The target is a phage-associated protein of the BcepMu gp16 family, or possibly one domain of it: MNKRQIHARLIERGSNFRQFALSHGYEPRTVTQAVERWAESESLPRGRLTFRILRELSLEIGGEVIPGILGEAEDDRRPAPSTTPQR

The starting binder is a nanobody, numbered sequentially rather than by an antibody scheme: EVQVVESGGGLVQPGGSLRLSCAASGFSSGDRVTYMAWYRQAPGNQHERVAIIGLLGGTQYRDSVKGRFTISRDNAKNTGYLQMNSLKSEDTAVYYCATNAILSRGSYELKDYWGQGTQVTVSS

Co-folded model of the target and the binder:
């Protein structure tokens, strides 16, 4: 999916790259740089932040920015309730 | 301190319905919940993601629950919901709510918070 297609899908949902970034707690430039670098890519980014941005973007627009970014095999393994505060 | 609490599980007959709730609390000013998801785990199986919903309302479902389950959220209350209809015996599992958040005190670290789980049993 190219940047223009991604942007159009955000607009359809009453958003844009800046609003997406701010609503998700990202710097707008960080989001646009991730899209510029990874749009039309055939491979997944290695960086945790870039991966999360593109995954969250793909979720919100209902389409994969990069093939496989929403795949169940790409989900982080979630620890069991051990993420609760220690005693 | 962040807490995630599931509720709404129980015993139900095949074809029945349940609605799960996920309440997320304890976030500091400036923290942001970005997505909420439901996972389930049956005995002897790995976790599997059932549904996920983004801040702007985008959703994804596991194929085996599409058309039967509906995820929703109330952003004002930091609460998520999973409406489960047409329940089958294979839906029997412990259901976990997971929330993803960006903490104002952390440098862009993405944190996942899990609830304790709520049992859903579908049995005749």
């Amino acid at each position: 999916m190219n940047k223009r297609q991604i942007h159009a899908r955000l607009i359809e949902r009453g958003s844009n790259f800046r609003q997406f970034a701010l609503s998700h707690g990202y710097e707008p430039r960080t989001v646009t740089q991730a899209v510029e670098r990874w749009a039309e890519s055939e491979s997944l980014p290695r960086g945790r932040l870039t991966f999360r941005i593109l995954r969250e973007l793909s979720l919100e627009i209902g389409g994969e920015v990069i093939p496989g970014i929403l795949g169940e095999a790409e989900d982080d393994r979630r620890p069991a309730p051990s993420t609760t505060p220690q005693r | 301190e962040v807490q995630v609490v599931e509720s709404g599980g129980g015993l139900v007959q095949p074809g029945g319905s349940l609605r799960l709730s996920c309440a997320a609390s304890g976030f500091s000013s400036g923290d942001r919940v970005t997505y909420m998801a439901w996972y389930r785990q049956a005995p002897g199986n790995q976790h599997e993601r059932v549904a996920i919903i983004g801040l702007l309302g985008g959703t994804q479902y596991r194929d085996s629950v599409k058309g039967r389950f509906t995820i929703s959220r109330d952003n004002a209350k930091n609460t998520g919901y999973l409406q489960m209809n047409s329940l089958k015996s294979e839906d029997t599992a412990v259901y976990y709510c997971a929330t993803n958040a960006i903490l104002s005190r952390g440098s862009y670290e993405l944190k996942d918070y899990w609830g304790q789980g709520t049992q859903v049993t579908v049995s005749s």

All structures and binding outcomes here come from computation, and none has been measured.

Q: Would ordering Q60R give me a better binder than the starting design?

A: No, the prediction is a worse binder. The binder's Q60, in CDR2, rests against target L70 and hydrogen-bonds to its backbone. Arginine is longer and charged, and may not reproduce that fit, but the variant cannot be placed on the target reliably enough to tell. The starting design remains the incumbent.

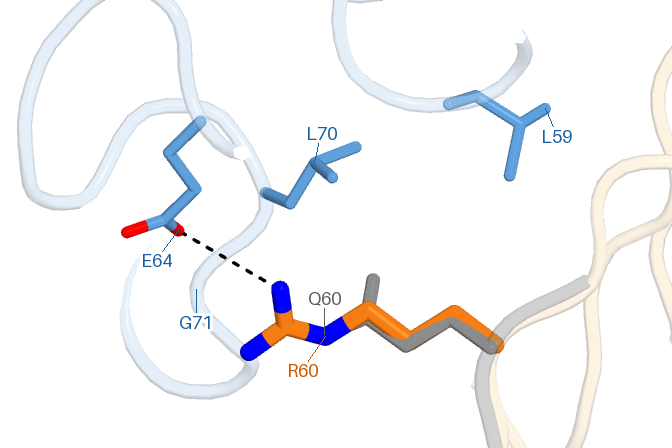
Q60R is shown near target L59, E64, L70 and G71, with the old side chain gray, the new one orange and target residues blue. Here and below, any dashes link polar atoms that lie close in one sampled model; the text goes by what most predictions agree on, which may be fewer bonds.

Q: Would G58L help or hurt the interaction with the target?

A: It is predicted to hurt badly. Binder G58 ends a CDR2 stretch, L55 through G58, in which each residue makes a backbone hydrogen bond with target E60. With leucine there, no dependable binding arrangement emerges. Glycine takes little room and allows unusual backbone angles, and the loop may need either property.

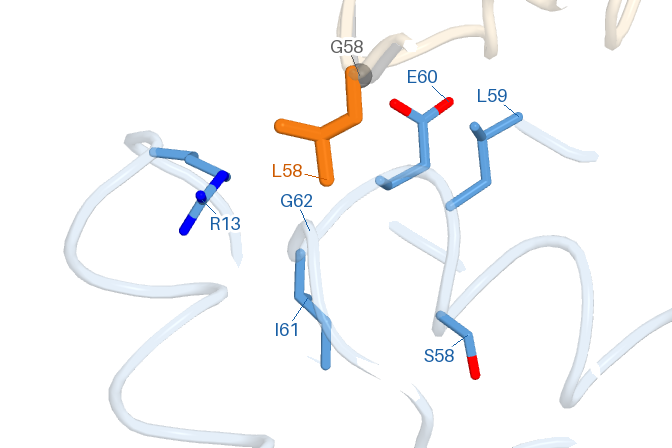
G58L is laid onto the incumbent's pose, near target S58, L59, E60 and I61.

Q: With G58E, would the binder hold the target more firmly?

A: No, far less firmly, according to the prediction. The variant's position is uncertain, so its contacts are unknown. Glutamate would bring negative charge to where the glycine backbone bonds with target E60. Since uncharged leucine also fares badly, losing glycine is the simpler explanation.

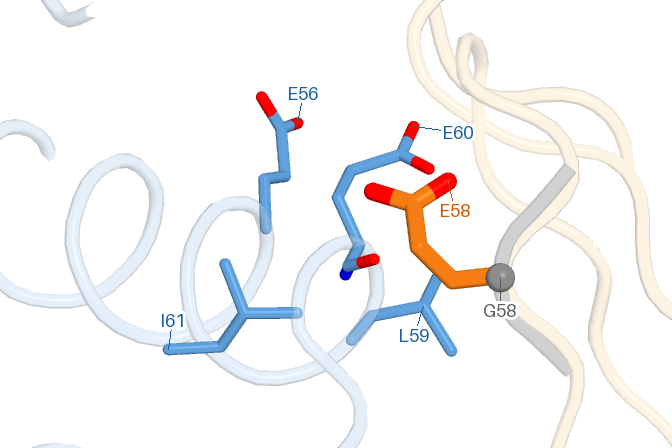
G58E is overlaid on the incumbent's pose beside target E56, L59, E60 and I61.

Q: Would ordering I102P with D112N give me a better binder?

A: Yes, a better one is predicted, and it becomes the incumbent. Beforehand, in CDR3, I102 lies against target G25 and D112 forms a salt bridge with target R78. Neither replacement keeps a lasting contact, and the binder shifts. In its framework, Y39 gains a hydrogen bond to target D75, while R49 settles against target E72 with a backbone hydrogen bond. Binder R32 leaves target S23, and binder Q60 loses its bond to target L70. The benefit may come from this reseating, but neither edit can be credited alone.

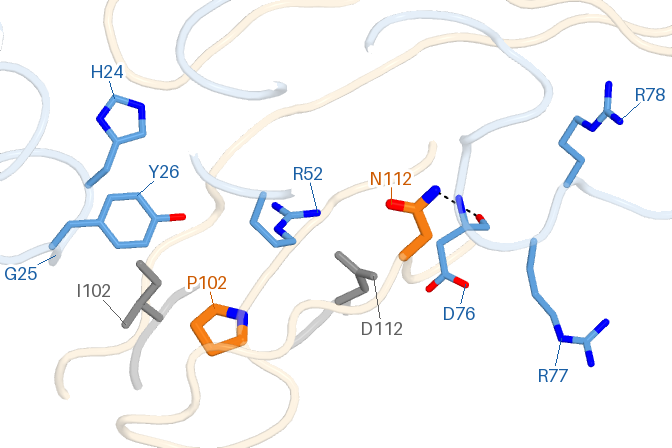
I102P and D112N appear with target residues including H24, G25, R52 and R78.

Q: Would L56R help or hurt the interaction?

A: It hurts greatly in the model. Binder L56 lies against target H24 and E60 and makes a backbone hydrogen bond with the latter. Arginine keeps both neighbors but trades that bond for a salt bridge. The binder moves, bringing its Y35 against target R55, and its L55 switches a backbone bond from target E60 to target E56. Binder G58 also loses its bond to target E60. The new charge pair seems a poor exchange for the backbone network.

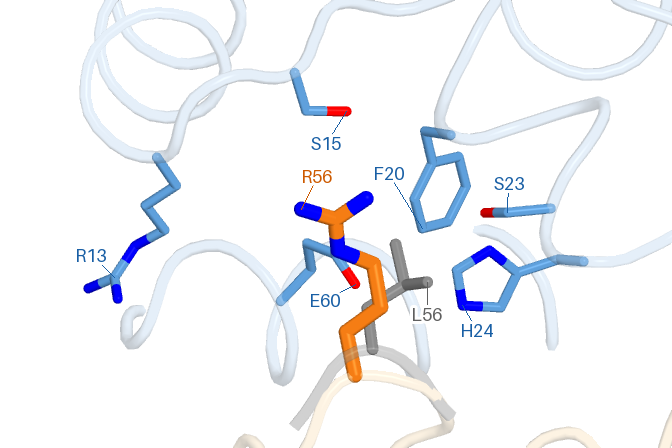
L56R is shown among target F20, S23, H24 and E60.

Q: Would the binder grip more firmly with I52T?

A: No, the expected grip is much weaker. Binder I52, in CDR2, makes a hydrophobic contact with target L59. Threonine is smaller and more polar, so it probably covers that leucine poorly, although the variant yields no trustworthy structure to confirm this.

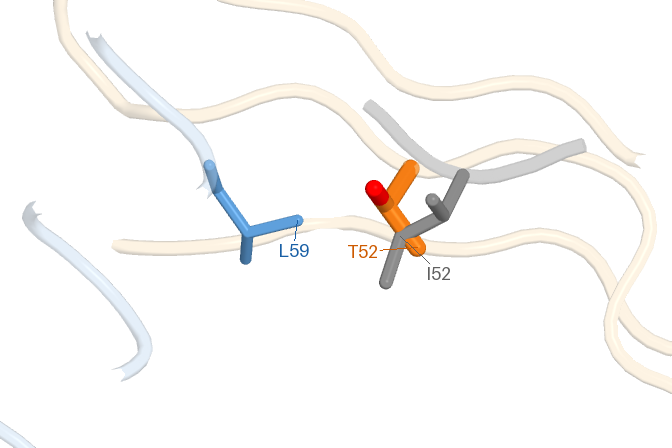
I52T is shown beside target L59.

Q: Is a variant with G54Y and N112E a better binder to order?

A: No, it is computed to be far worse. Binder G54 only grazes target L59 and E60, and binder N112 has no consistent partner. Tyrosine might crowd CDR2, or glutamate might add unwelcome charge to CDR3. With both edits together and no reliable placement, the cause stays open.

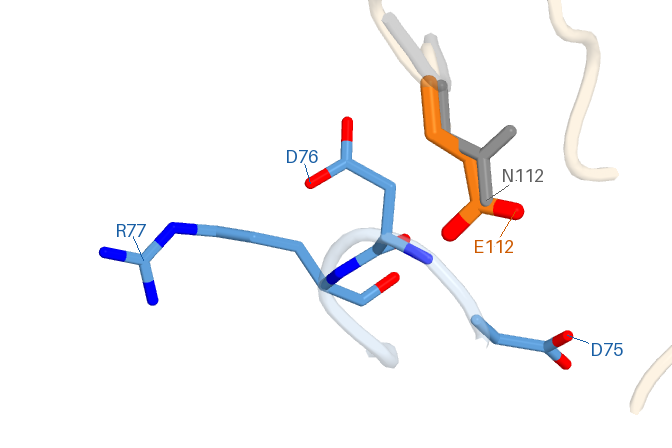
N112E is laid onto the incumbent's pose near target D75, D76 and R77.

Q: Would G54L alone help or hurt?

A: The prediction is that it hurts severely. Where glycine skims target L59 and E60, leucine might seem to offer extra packing, yet the variant finds no convincing seat. A branched side chain may disturb the neighboring CDR2 backbone. A light contact need not mean there is a cavity to fill.

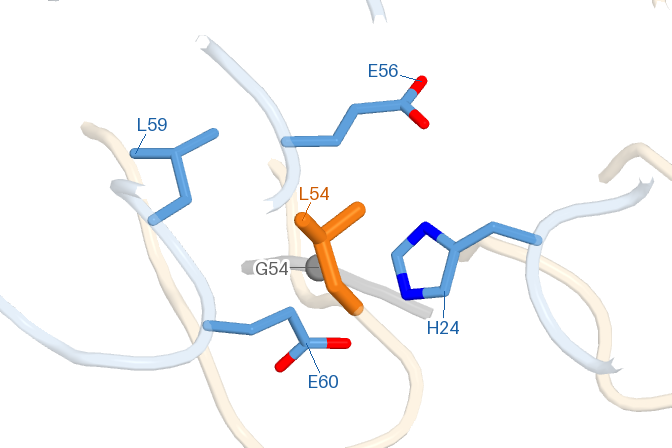
G54L appears with target H24, E56, L59 and E60.

Q: Would choosing G58D make the binder hold on more firmly?

A: No, its modelled hold is far weaker. The glycine's backbone bond with target E60 gives way to a complex too uncertain to read. Aspartate is shorter than glutamate but also costs heavily, which strengthens the inference that this position needs glycine's compactness or flexibility.

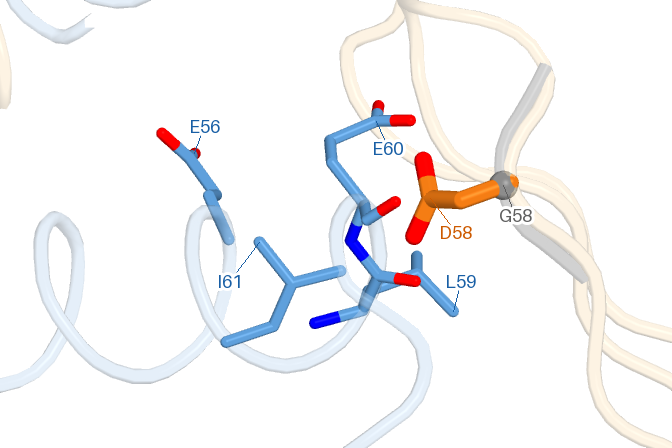
G58D is superimposed on the incumbent's pose with target E56, L59, E60 and I61.

Q: Would ordering Y35E give me a better binder than I have now?

A: Yes, a far better one by prediction. Binder Y35, in CDR1, hydrogen-bonds to target R52 and R78 in the starting design, but in the incumbent it merely brushes target R55 and L59. Glutamate forms a salt bridge with target R55, plausibly turning an underused position into a charge match on a helix. Binder R32 gains a bond to the backbone of target S23, and binder T34 meets target E56, though binder Y39 and R49 lose their polar links to target D75. Y35E joins I102P and D112N in the incumbent.

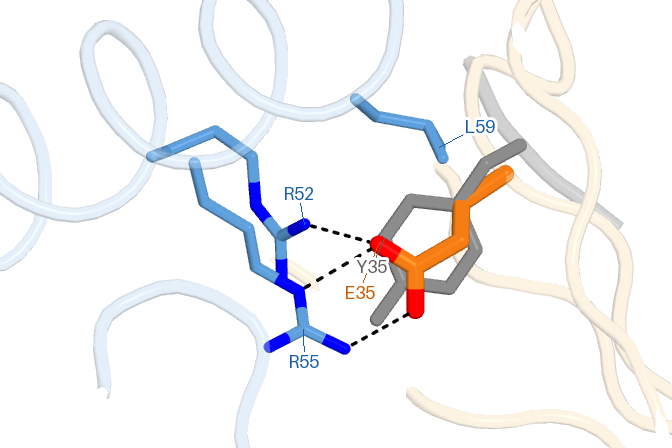
Y35E is shown with target R52, R55 and L59.

Q: Would G54Q together with Q60Y help or hurt?

A: Neither, really, in the model, so the incumbent stays. Binder Q54 presses against target L59 and E60, which glycine only skims. Binder Q60 lightly touches target L59 and L70, and tyrosine retains just the first. Binder E35 and Y39 reach target R77, and Y39 bonds to target D75, but binder T34 loses target H24 and E56. These changes may cancel. Position 54 can evidently accept a side chain, at least in this combination.

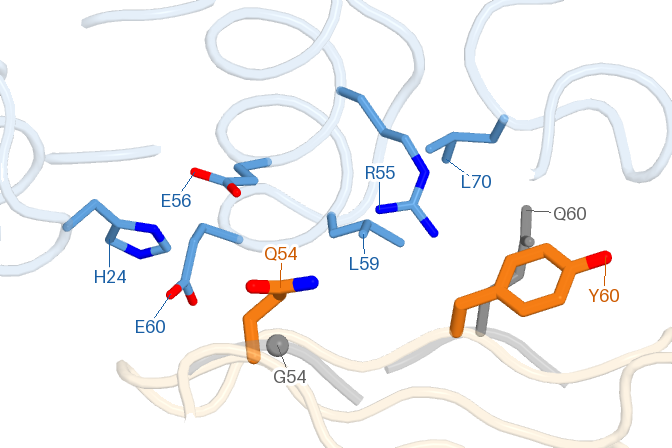
G54Q and Q60Y appear with target residues including L59, E60 and L70.

Q: With R32N, would the binder hold the target more firmly?

A: No, about as firmly as before, the model suggests. Binder R32, in CDR1, leans on target S23 and bonds to its backbone, whereas asparagine has no stable partner. Elsewhere, binder Y39 and R49 regain their links to target D75, and binder Y108 adds a backbone hydrogen bond with target R52, perhaps compensating. The edit is not kept.

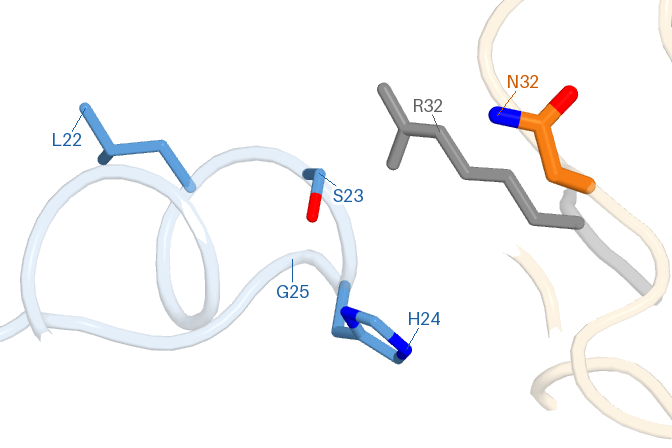
R32N is shown beside target L22, S23, H24 and G25.

Q: Would I get a better binder by ordering T34Y with L55T?

A: No, a worse one is expected. Binder T34 touches target H24 and E56 and hydrogen-bonds to the latter, while the bulkier tyrosine only bonds to the backbone of H24. At binder position 55, threonine preserves leucine's contact with target H24 and its backbone bond with target E60. That points toward T34Y as the cost, though neither edit is tested separately.

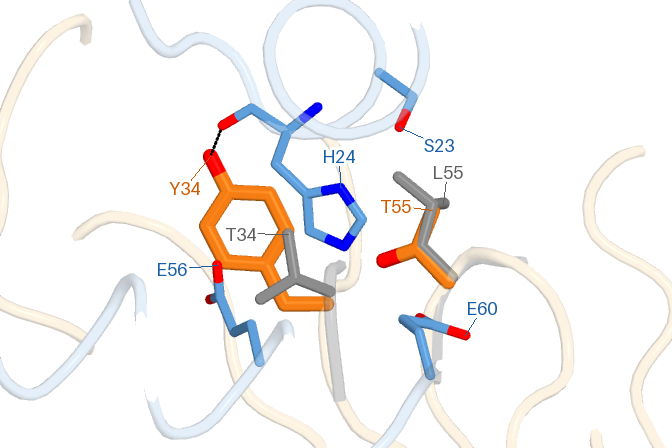
T34Y and L55T appear with target S23, H24, E56 and E60.

Q: Would R32I help or hurt the interaction?

A: It is predicted to help, and it is carried into the incumbent. Isoleucine gives up arginine's contacts with target S23 and lies against target H24, while binder E35 adds close contact with target R55. A compact hydrophobic side chain can sit well on a histidine ring, which may explain a gain that asparagine does not deliver.

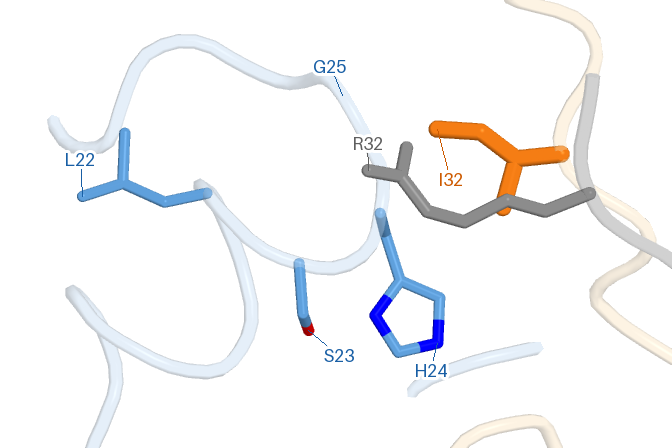
R32I is shown beside target L22, S23, H24 and G25.

Q: Would E35Y plus N100K give a firmer hold?

A: No, the computed hold is much looser. The restored tyrosine contacts target E56 and L59 but forfeits the salt bridge to target R55. In CDR3, where N100 has no regular partner, lysine pairs with target D76. The binder shifts, and its framework residues Y39, Y96 and W114 meet target D75, R78 and P79, respectively. Given the effect of Y35E alone, losing glutamate probably explains much of the drop, though lysine may contribute.

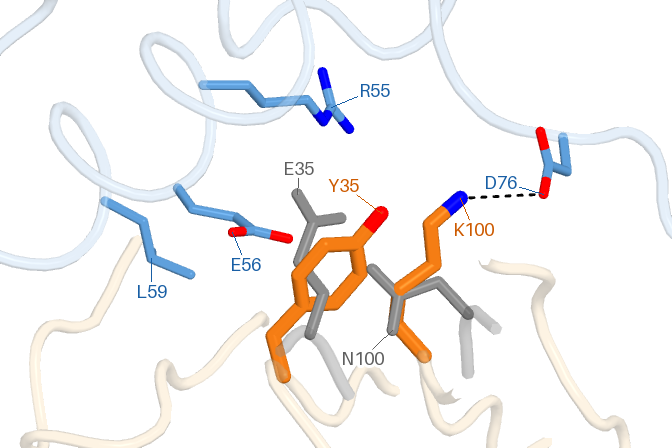
E35Y and N100K appear with target R55, E56, L59 and D76.

Q: Would ordering G54W improve on the incumbent?

A: No, it gives a far worse predicted binder. Glycine's faint contact with target L59 and E60 becomes packing against target H24, E56, L59 and E60, but the binder now sits in a different orientation. The large ring apparently cannot fit the incumbent's arrangement, and its added contacts do not repay the change.

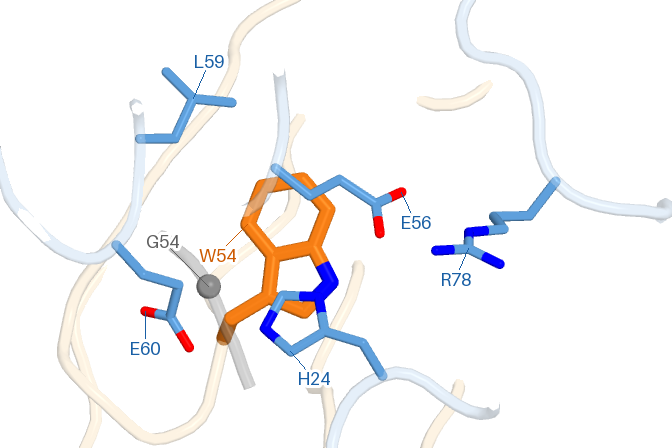
G54W is shown with target H24, E56, L59, E60 and R78.

Q: Would I32E help or hurt the interaction?

A: It is expected to hurt, so isoleucine stays. Glutamate loses the contact with target H24 and finds no lasting substitute. Binder T34 also lets go of target H24 and E56, although binder Y108 gains a backbone bond with target R52. The charged side chain may prefer solvent, loosening this part of CDR1.

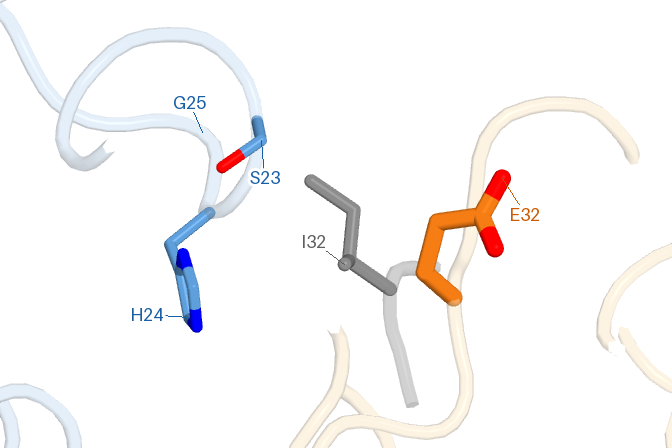
I32E is shown near target S23, H24 and G25.

The best design overall carries R32I, Y35E, I102P and D112N, and is predicted to bind far better than the start, with a confidently modelled interface: EVQVVESGGGLVQPGGSLRLSCAASGFSSGDIVTEMAWYRQAPGNQHERVAIIGLLGGTQYRDSVKGRFTISRDNAKNTGYLQMNSLKSEDTAVYYCATNAPLSRGSYELKNYWGQGTQVTVSS

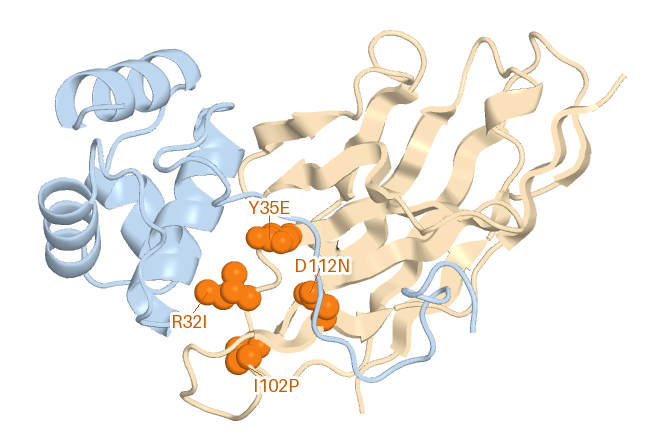
The whole final complex shows the target in pale blue and the binder in pale orange, with side chains that differ from the start as orange spheres.

Q: What does this target want from a binder?

A: The predictions favor a CDR2 whose backbone, from L55 through G58, hydrogen-bonds to target E60. That goes with glycine at binder position 58, leucine at 56 against target F20 and H24, and hydrophobic I52 against target L59. In CDR1 they favor an acidic residue at 35 facing target R55, a hydrophobic one at 32 against target H24, and probably a small hydrogen-bonding threonine at 34 for target E56.

In CDR3, P102 and N112 are favored as a pair, apparently indirectly. Binder Y108, E109 and L110 meet target L49, R48 and R52, respectively, and the framework adds contacts through R49, Y96 and W114, but no variant tests these positions.

The predictions disfavor replacing binder G58, placing arginine at binder positions 56 or 60, threonine at 52 or glutamate at 32, and returning to tyrosine at 35. Bulky hydrophobic residues at binder position 54 also fare badly, although glutamine is tolerated alongside Q60Y. Above all, they count against new side-chain contacts that cost the backbone its hold on target E60.